The target was a DUF2783 domain-containing protein from Nitrobacteraceae: MPSHDDDRYENALDNVIAQCGGDTRGALMALLAANEFLEAQLNDLHAAIETGEVPLRFEKVPANLLN

The starting nanobody, numbered sequentially along its chain: DVQLVESGGGLVQAGGSLRLSCAASGFTSGQVVLYWGRQAPGKGREWVSGIFWRGSRTAYASSVKGRFTISRDNAKNTLYLQMNNLKPEDTALYYCARVRLEGPQLNFYWGQGTQVTVSS

Backbone model:
């Protein structure tokens, strides 16, 4: 049985290098920048989880407490 | 949805200059990796220049280093490519792209392109 599913990462590597015209340095920079973006997104998500405020704030905003 | 619109291409004599723009619209969240690529007639698309999402690091293909300058204006969501000392081999359809990592696959989302033609 051919193992084409096991080649997904090799195909992804070949594709990013081809997208950069065979320039592996350009491919590595694209991947590093994408990784930096994902790390920033993860840190923002972790901060939101640690505050725990968003769902409780929507449940705890009583409209009739304008005294 | 995200859309990329390139502009600033044209016909120019060798040694001349052009400034390309890539206007991005529909971005709803943080910054993304932005690239310039090009495709000459009868060839595959190749990478030209990239800028990291924080805006301070840039990279260039060896064939354009020293002649091309990438920059961005985050307030306008616009990427620029200043092309100086243009050569006939720079003739190509120039694209900007948003680059996103999805699993192991790095996906490129290209604009429609702007034509640059350099006559000798």

All structures and effects described here are computed predictions that have not been checked by measurement.

The first variant combined Q31Y, V32I and V33I in CDR1 with Q105W in CDR3, and it scored level with the starting design. All four replacements added nonpolar bulk, which can help when there is a matching surface to bury it against. Neither design could be placed reliably on the target, however, so there were no contacts to compare. The starting design remained the running best.

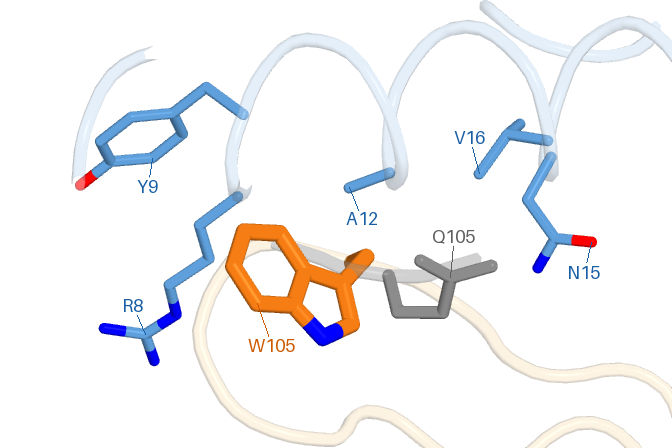
Q105W near target Arg8, Tyr9, Ala12, Asn15 and Val16, with the old side chain in gray, the new one in orange and the target's residues in blue. Throughout, dashed lines are the polar contacts of just the one model drawn; some don't hold up in repeat predictions, and the text doesn't count them.

W53I, alone in CDR2, was predicted to boost binding. The nanobody now settled into a credible position on the target, although its new Ile53 made no consistent contact there. The contacts therefore did not explain the gain. One possibility is that the bulky indole had hindered the loop from presenting its neighboring residues. This variant became the running best.

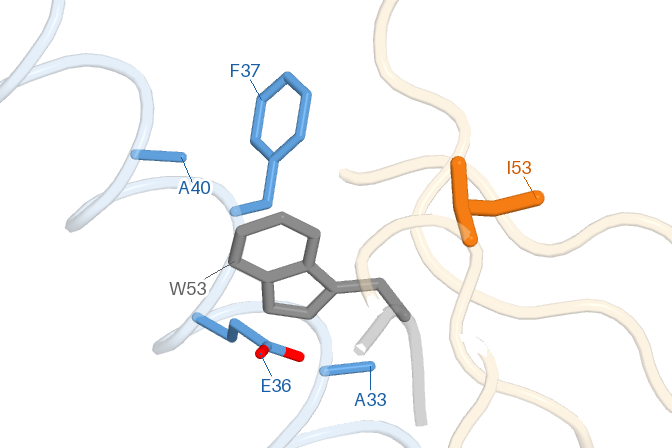
W53I beside target Ala33, Glu36, Phe37 and Ala40.

With S56G, also in CDR2, predicted affinity fell. The binder's Ser56 had no lasting contact with the target, yet without it the complex lost its well-defined arrangement. Glycine allows a backbone many more conformations, so the serine may have mattered for holding the loop in shape. Ser56 was kept.

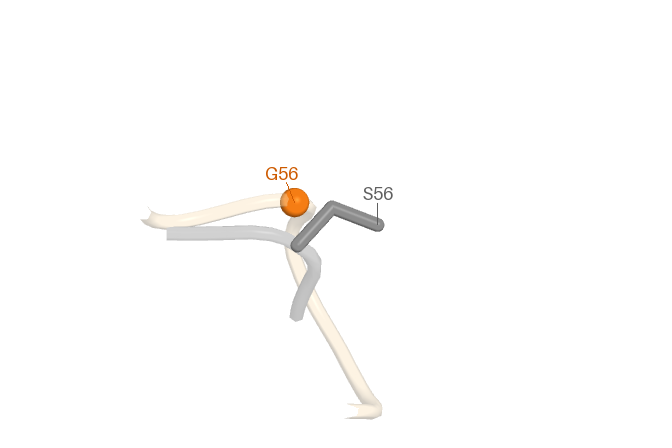
S56G, with the variant laid onto the earlier design's pose and no target residue near enough to draw.

A variant pairing F52V in CDR2 with L106I in CDR3 scored below the running best. The binder's Phe52 had rested against target Met29, Leu32 and Ala33, whereas the shorter valine reached only Ala33. The binder's Leu106 had covered target Val16, Ala30, Leu31 and Ala34. Isoleucine retained only Leu31, and its backbone hydrogen bond moved from target Asn15 to Gln19.

Elsewhere in the binder, Phe108 gained contacts while Trp47 and Trp110 lost some. Thinner hydrophobic coverage of the target's helices was a plausible cause, but either replacement could have been responsible, and neither was retained.

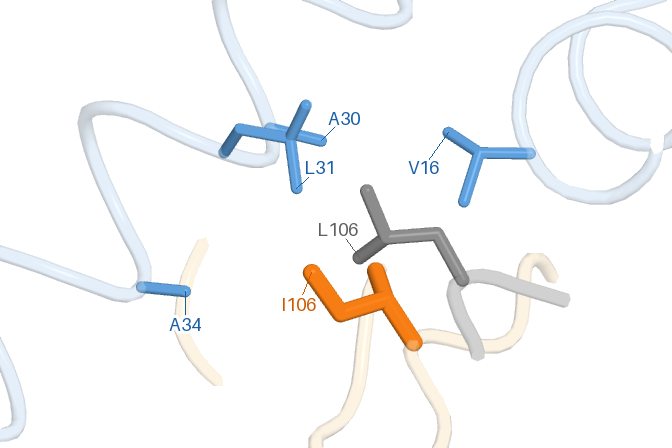
L106I with target Val16, Ala30, Leu31 and Ala34.

Predicted affinity rose with V33L in CDR1 and E102D in CDR3. The binder's Val33 had touched target Met29 and Ala33, and the longer leucine added Ala30. Alanines leave low spots on a helix surface, which a side chain with more reach can fill. Binder position 102 made no stable contact with either acid in place.

Nearby, the binder's framework Trp47 gained a backbone hydrogen bond to target Asp23 and contact with Met29. The binder's Tyr35 gave up Met29 and its hydrogen bonds to the target backbone, and lay against target Gly26 instead. The leucine seemed the likelier contributor, though it was not tested alone. Both replacements were carried forward.

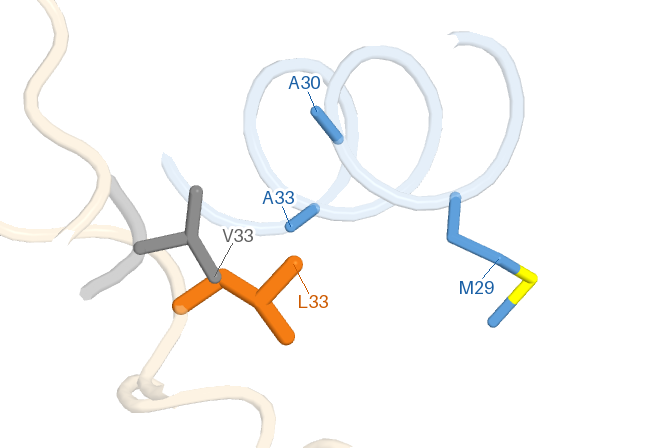
V33L with target Met29, Ala30 and Ala33.

G30N in CDR1 and G55S in CDR2 together were predicted to boost binding. The binder's Gly30 had only grazed target Phe37, while asparagine lay against it. The new Ser55 formed a hydrogen bond to target Glu36, where glycine had offered nothing, although the binder's Arg57 lost its salt bridge to that same glutamate. The added contacts could account for the gain, as could stiffer loops after the removal of two glycines. The pair joined the running best.

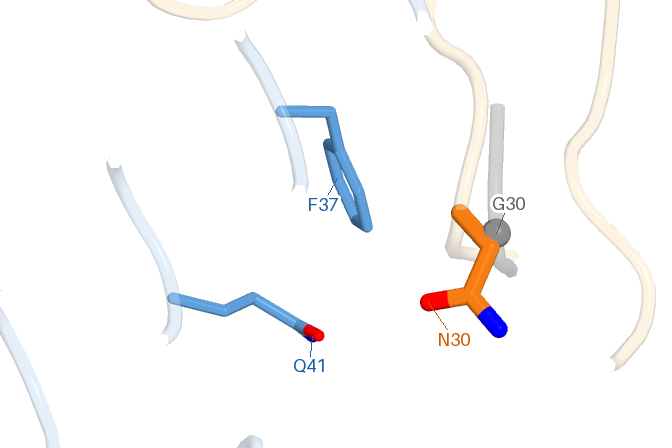
G30N beside target Phe37 and Gln41.

The next variant carried S29E in CDR1, F52W and A59I in CDR2, and L106E in CDR3, and it scored far below the running best. It had no dependable placement on the target, so only the old contacts could be read. The binder's Phe52 had spanned target Met29, Leu32, Ala33 and Glu36, and its Leu106 had sat on target Ala30, Leu31 and Ala34. Its Ser29 and Ala59 had made little or no contact.

Putting a charged glutamate on a nonpolar patch was probably costly, and tryptophan may have crowded the phenylalanine's site, but these effects could not be separated. All four replacements were dropped.

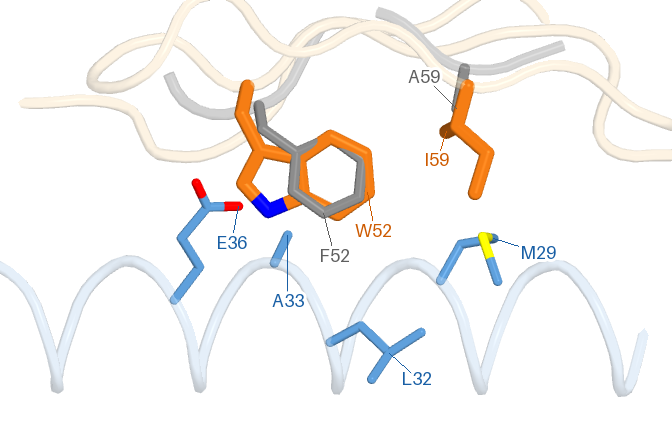
F52W and A59I with target Met29, Leu32, Ala33 and Glu36.

Predicted affinity fell sharply with N30Y and Y35Q in CDR1, R54I in CDR2 and N107L in CDR3. The binder's Arg54 had done two jobs, lying along target Phe37 and Ala40 while forming a salt bridge with Asp44. Isoleucine preserved the packing and added target Glu36, but could not pair with a charge.

In the binder's other loops, Tyr30 still met target Phe37, Gln35 lost the contact with target Gly26, and Leu107 lost a faint one with target Gln19. The binder's Leu106 also slipped off target Ala34. The missing salt bridge was thus one reasonable suspect among several, and the running best stood.

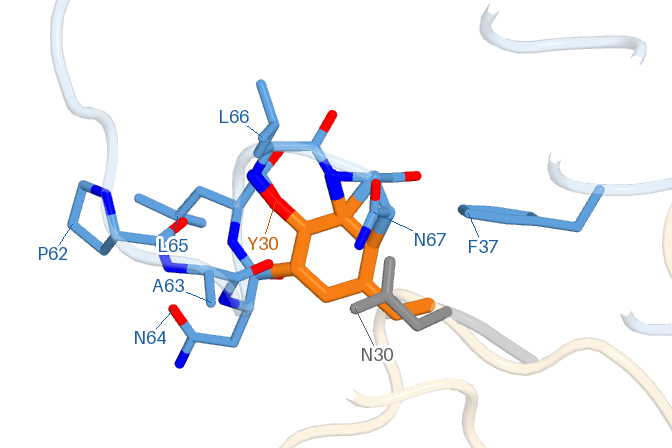
N30Y with target Phe37, Pro62, Ala63, Asn64, Leu65, Leu66 and Asn67.

L33I in CDR1 with F52Y in CDR2 was predicted to diminish binding greatly. Isoleucine kept target Ala33 but lost Met29 and Ala30, and tyrosine also lost Met29 while holding Leu32, Ala33 and Glu36. The binder's Tyr35 and Leu106 came away from target Gly26 and Ala34, respectively.

Both replacements looked conservative on paper, one moving a branch closer to the backbone and the other adding a hydroxyl. Their joint cost suggested that this patch was sensitive to shape as well as hydrophobicity. Neither was kept.

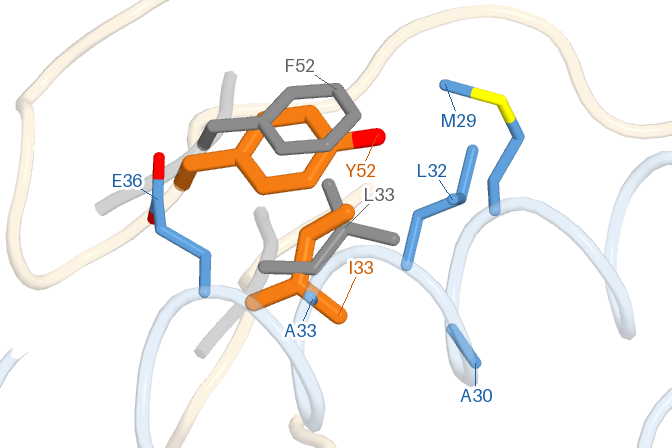
F52Y and L33I with target Met29, Ala30, Leu32, Ala33 and Glu36.

Combining Y35H in CDR1 with F52Q in CDR2 gave a variant that scored far below the running best. Histidine did not maintain the tyrosine's contact with target Gly26. Glutamine still touched target Met29 and Ala33 and made a hydrogen bond to Glu36, but lost Leu32. A hydrogen bond that competes with water may have been poor compensation for a buried aromatic ring, although the histidine could have shared the blame. The variant was set aside.

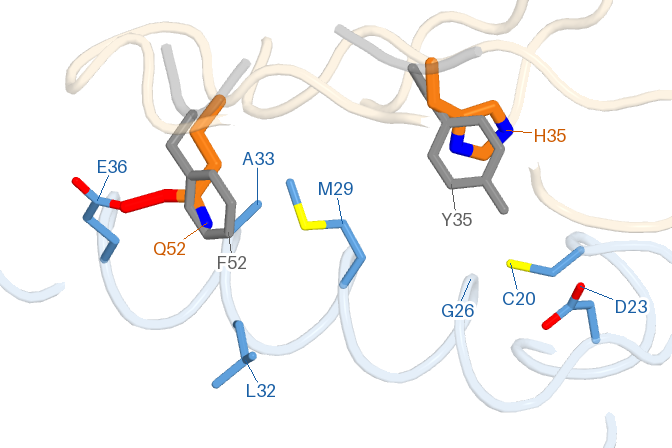
F52Q and Y35H with target Cys20, Asp23, Gly26, Met29, Leu32, Ala33 and Glu36.

R57Y in CDR2 and F108Q in CDR3 brought a steep fall in predicted affinity. The binder's Arg57 by then only brushed target Glu36, and tyrosine made no persistent contact. Its Phe108 had been more involved, sitting against target Gln19, Cys20 and Ala30. Glutamine kept the packing and backbone hydrogen bond with Gln19 but lost the other two partners.

The binder's Trp110 also lost its hydrogen bond to the backbone of target Gln19, and its Tyr35 left target Gly26. A polar side chain may have been a poor match for the nonpolar site, and the running best was unchanged.

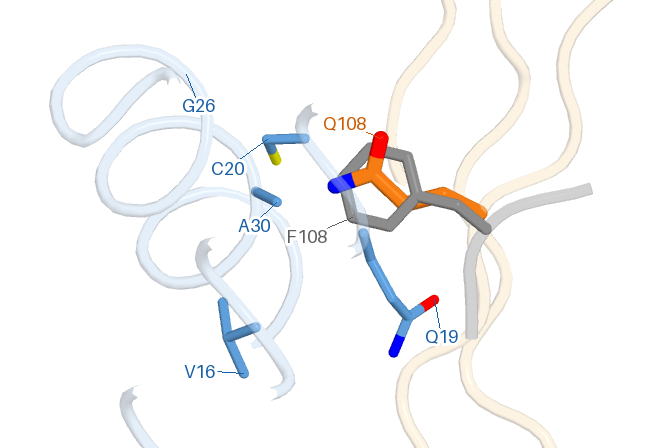
F108Q with target Val16, Gln19, Cys20, Gly26 and Ala30.

Two CDR1 replacements, S29W and L33W, left predicted affinity about where it was. The binder's Trp33 covered target Met29, Ala30 and Ala33 just as leucine had, so there appeared to be room for a large ring. Its Trp29 skimmed target Val61 and Ala63, where serine had made no contact.

The binder gained further packing on target Pro62 and Val16 but lost some on Gly26 and Ala34, and these changes may have cancelled out. The running best kept Ser29 and Leu33.

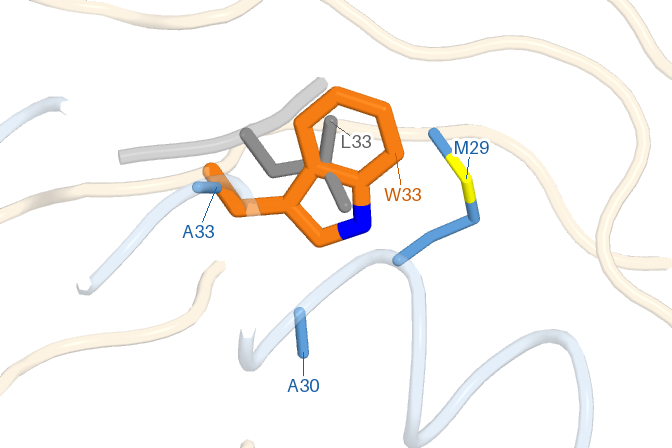
L33W with target Met29, Ala30 and Ala33.

N30T in CDR1 plus F52V in CDR2 was predicted to diminish binding. Threonine preserved the contact with target Phe37, but valine held only target Ala33 and Glu36, giving up Met29 and Leu32. The nanobody shifted, bringing its Ala59 onto target Met29 and its Leu106 onto target Val16. Valine at binder position 52 had now accompanied a loss with two different partners, which strengthened the inference that it was too small. Both replacements were discarded.

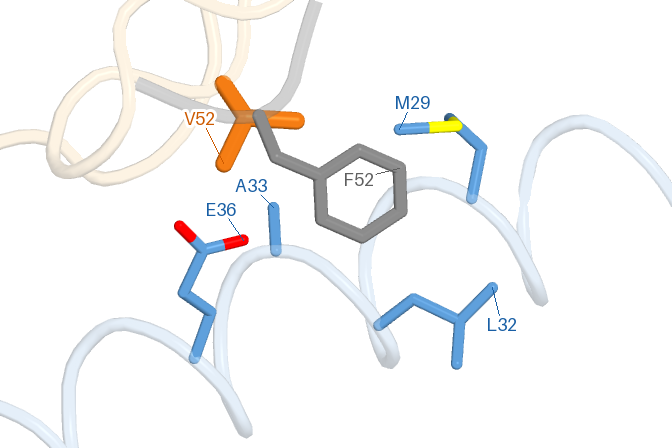
F52V with target Met29, Leu32, Ala33 and Glu36.

The variant with N30I in CDR1 and R54F in CDR2 scored below the running best. Isoleucine still leaned on target Phe37. Phenylalanine kept only target Ala40, losing the arginine's contact with Phe37 and its salt bridge to Asp44. A new hydrogen bond from the binder's Tyr35 to target Asp23 apparently did not make up the difference. As with R54I, the result pointed toward the charge pair without isolating it, and Asn30 and Arg54 stayed in the binder.

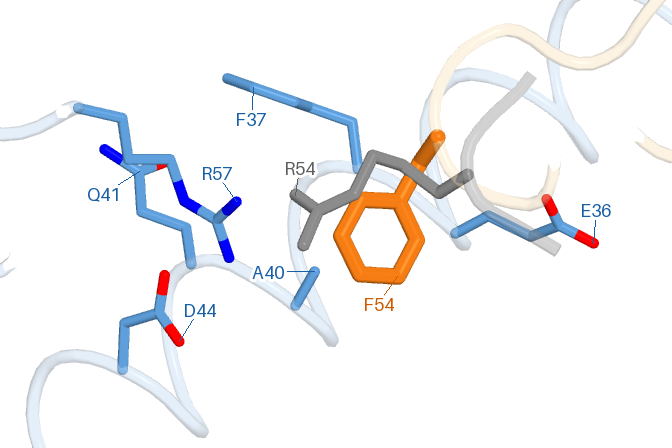
R54F with the target's Glu36, Phe37, Ala40, Gln41, Asp44 and Arg57.

Predicted affinity rose when T28S, Q31E and L34T in CDR1 were combined with F108L in CDR3. Binder positions 28 and 34 had no regular target contact before or after, and position 31 remained at the edge of target Phe37. The binder's Leu108 kept the backbone hydrogen bond and packing with target Gln19 and, unlike the earlier glutamine, also held Cys20.

The leucine no longer reached target Ala30, but the binder's Val99 took up that contact, and its Trp110 closed onto target Cys20. Binder Tyr35 and Leu106 lost their contacts with target Gly26 and Ala34. A smaller, still nonpolar residue at 108 may have let its neighbors fit better, though indirect effects from CDR1 were also possible. All four replacements were carried forward.

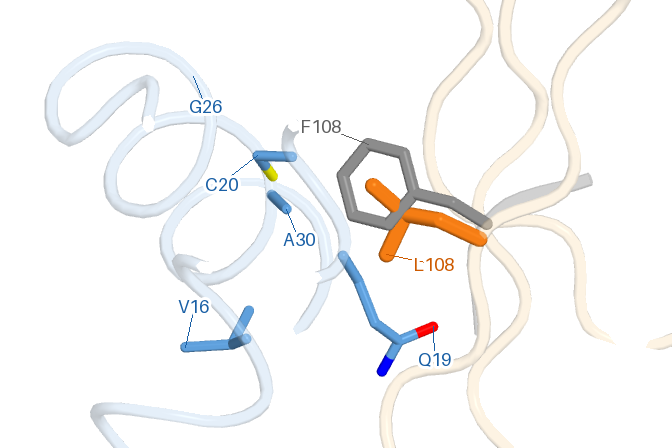
F108L with target Val16, Gln19, Cys20, Gly26 and Ala30.

V99W, alone in CDR3, was predicted to diminish binding. Valine had touched just target Ala30, while tryptophan also reached Val16, Gln19 and Cys20, and the binder's Leu106 regained target Ala34. However, the binder's Leu33 lost target Ala30, and its Trp110 lost the hydrogen bond to the backbone of target Gln19. The large ring probably made its contacts at the expense of better ones nearby, so valine was retained.

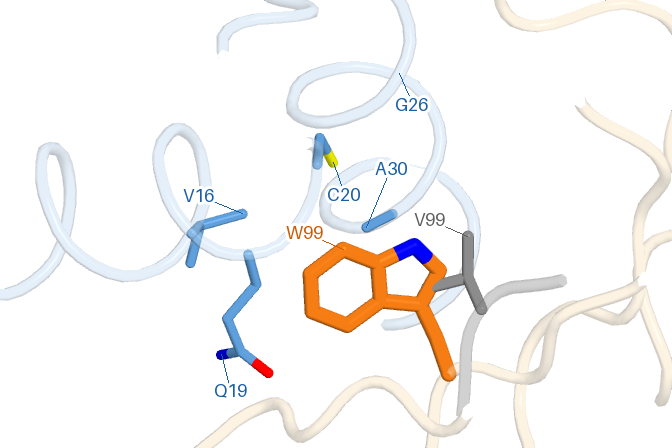
V99W with target Val16, Gln19, Cys20, Gly26 and Ala30.

The best design overall carried T28S, G30N, Q31E, V33L, L34T, W53I, G55S, E102D and F108L. It scored far above the start, and its interface was predicted with moderate confidence.

Its sequence was: DVQLVESGGGLVQAGGSLRLSCAASGFSSNEVLTYWGRQAPGKGREWVSGIFIRSSRTAYASSVKGRFTISRDNAKNTLYLQMNNLKPEDTALYYCARVRLDGPQLNLYWGQGTQVTVSS

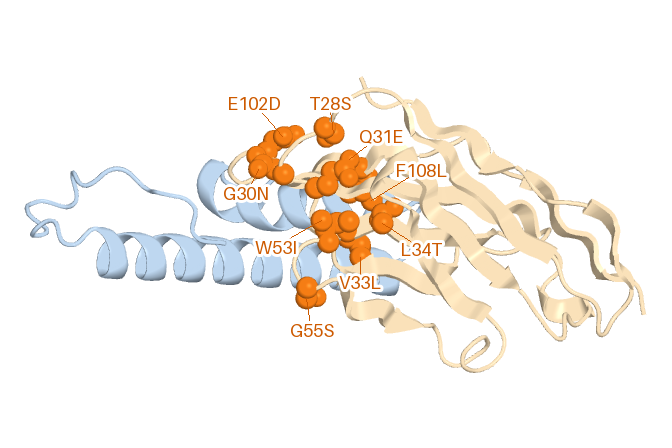
The whole final complex, with the target in pale blue, the binder in pale orange and side chains that differ from the start as orange spheres.

For this target, the predictions favored well-fitted hydrophobic side chains over the helical stretch from Met29 to Leu38, supplied by the binder's Val32, Leu33, Phe52, Val99, Leu101 and Leu106. Every variant that replaced Phe52 or Leu106 scored lower, although each also carried other replacements. Binder position 33 did best with side chains that reached target Met29, Ala30 and Ala33 together, as leucine and tryptophan did.

On one side of that core, the favored arrangement had binder Asn30 against target Phe37, binder Ser55 hydrogen-bonded to target Glu36, and a positively charged binder Arg54 paired with target Asp44. On the other, the binder's Leu106, Leu108 and Trp110 formed hydrogen bonds with target Gln19, with a nonpolar residue at 108 covering target Cys20. The binder's framework added Arg45 against target Gly21 and Trp47 against target Asp23, Gly26 and Met29.

Single replacements argued against tryptophan at binder positions 53 and 99 and glycine at 56. Combined ones suggested, less firmly, avoiding polar side chains at 52, 106 and 108, isoleucine at 33, and the removal of Tyr35 or the charge at 54.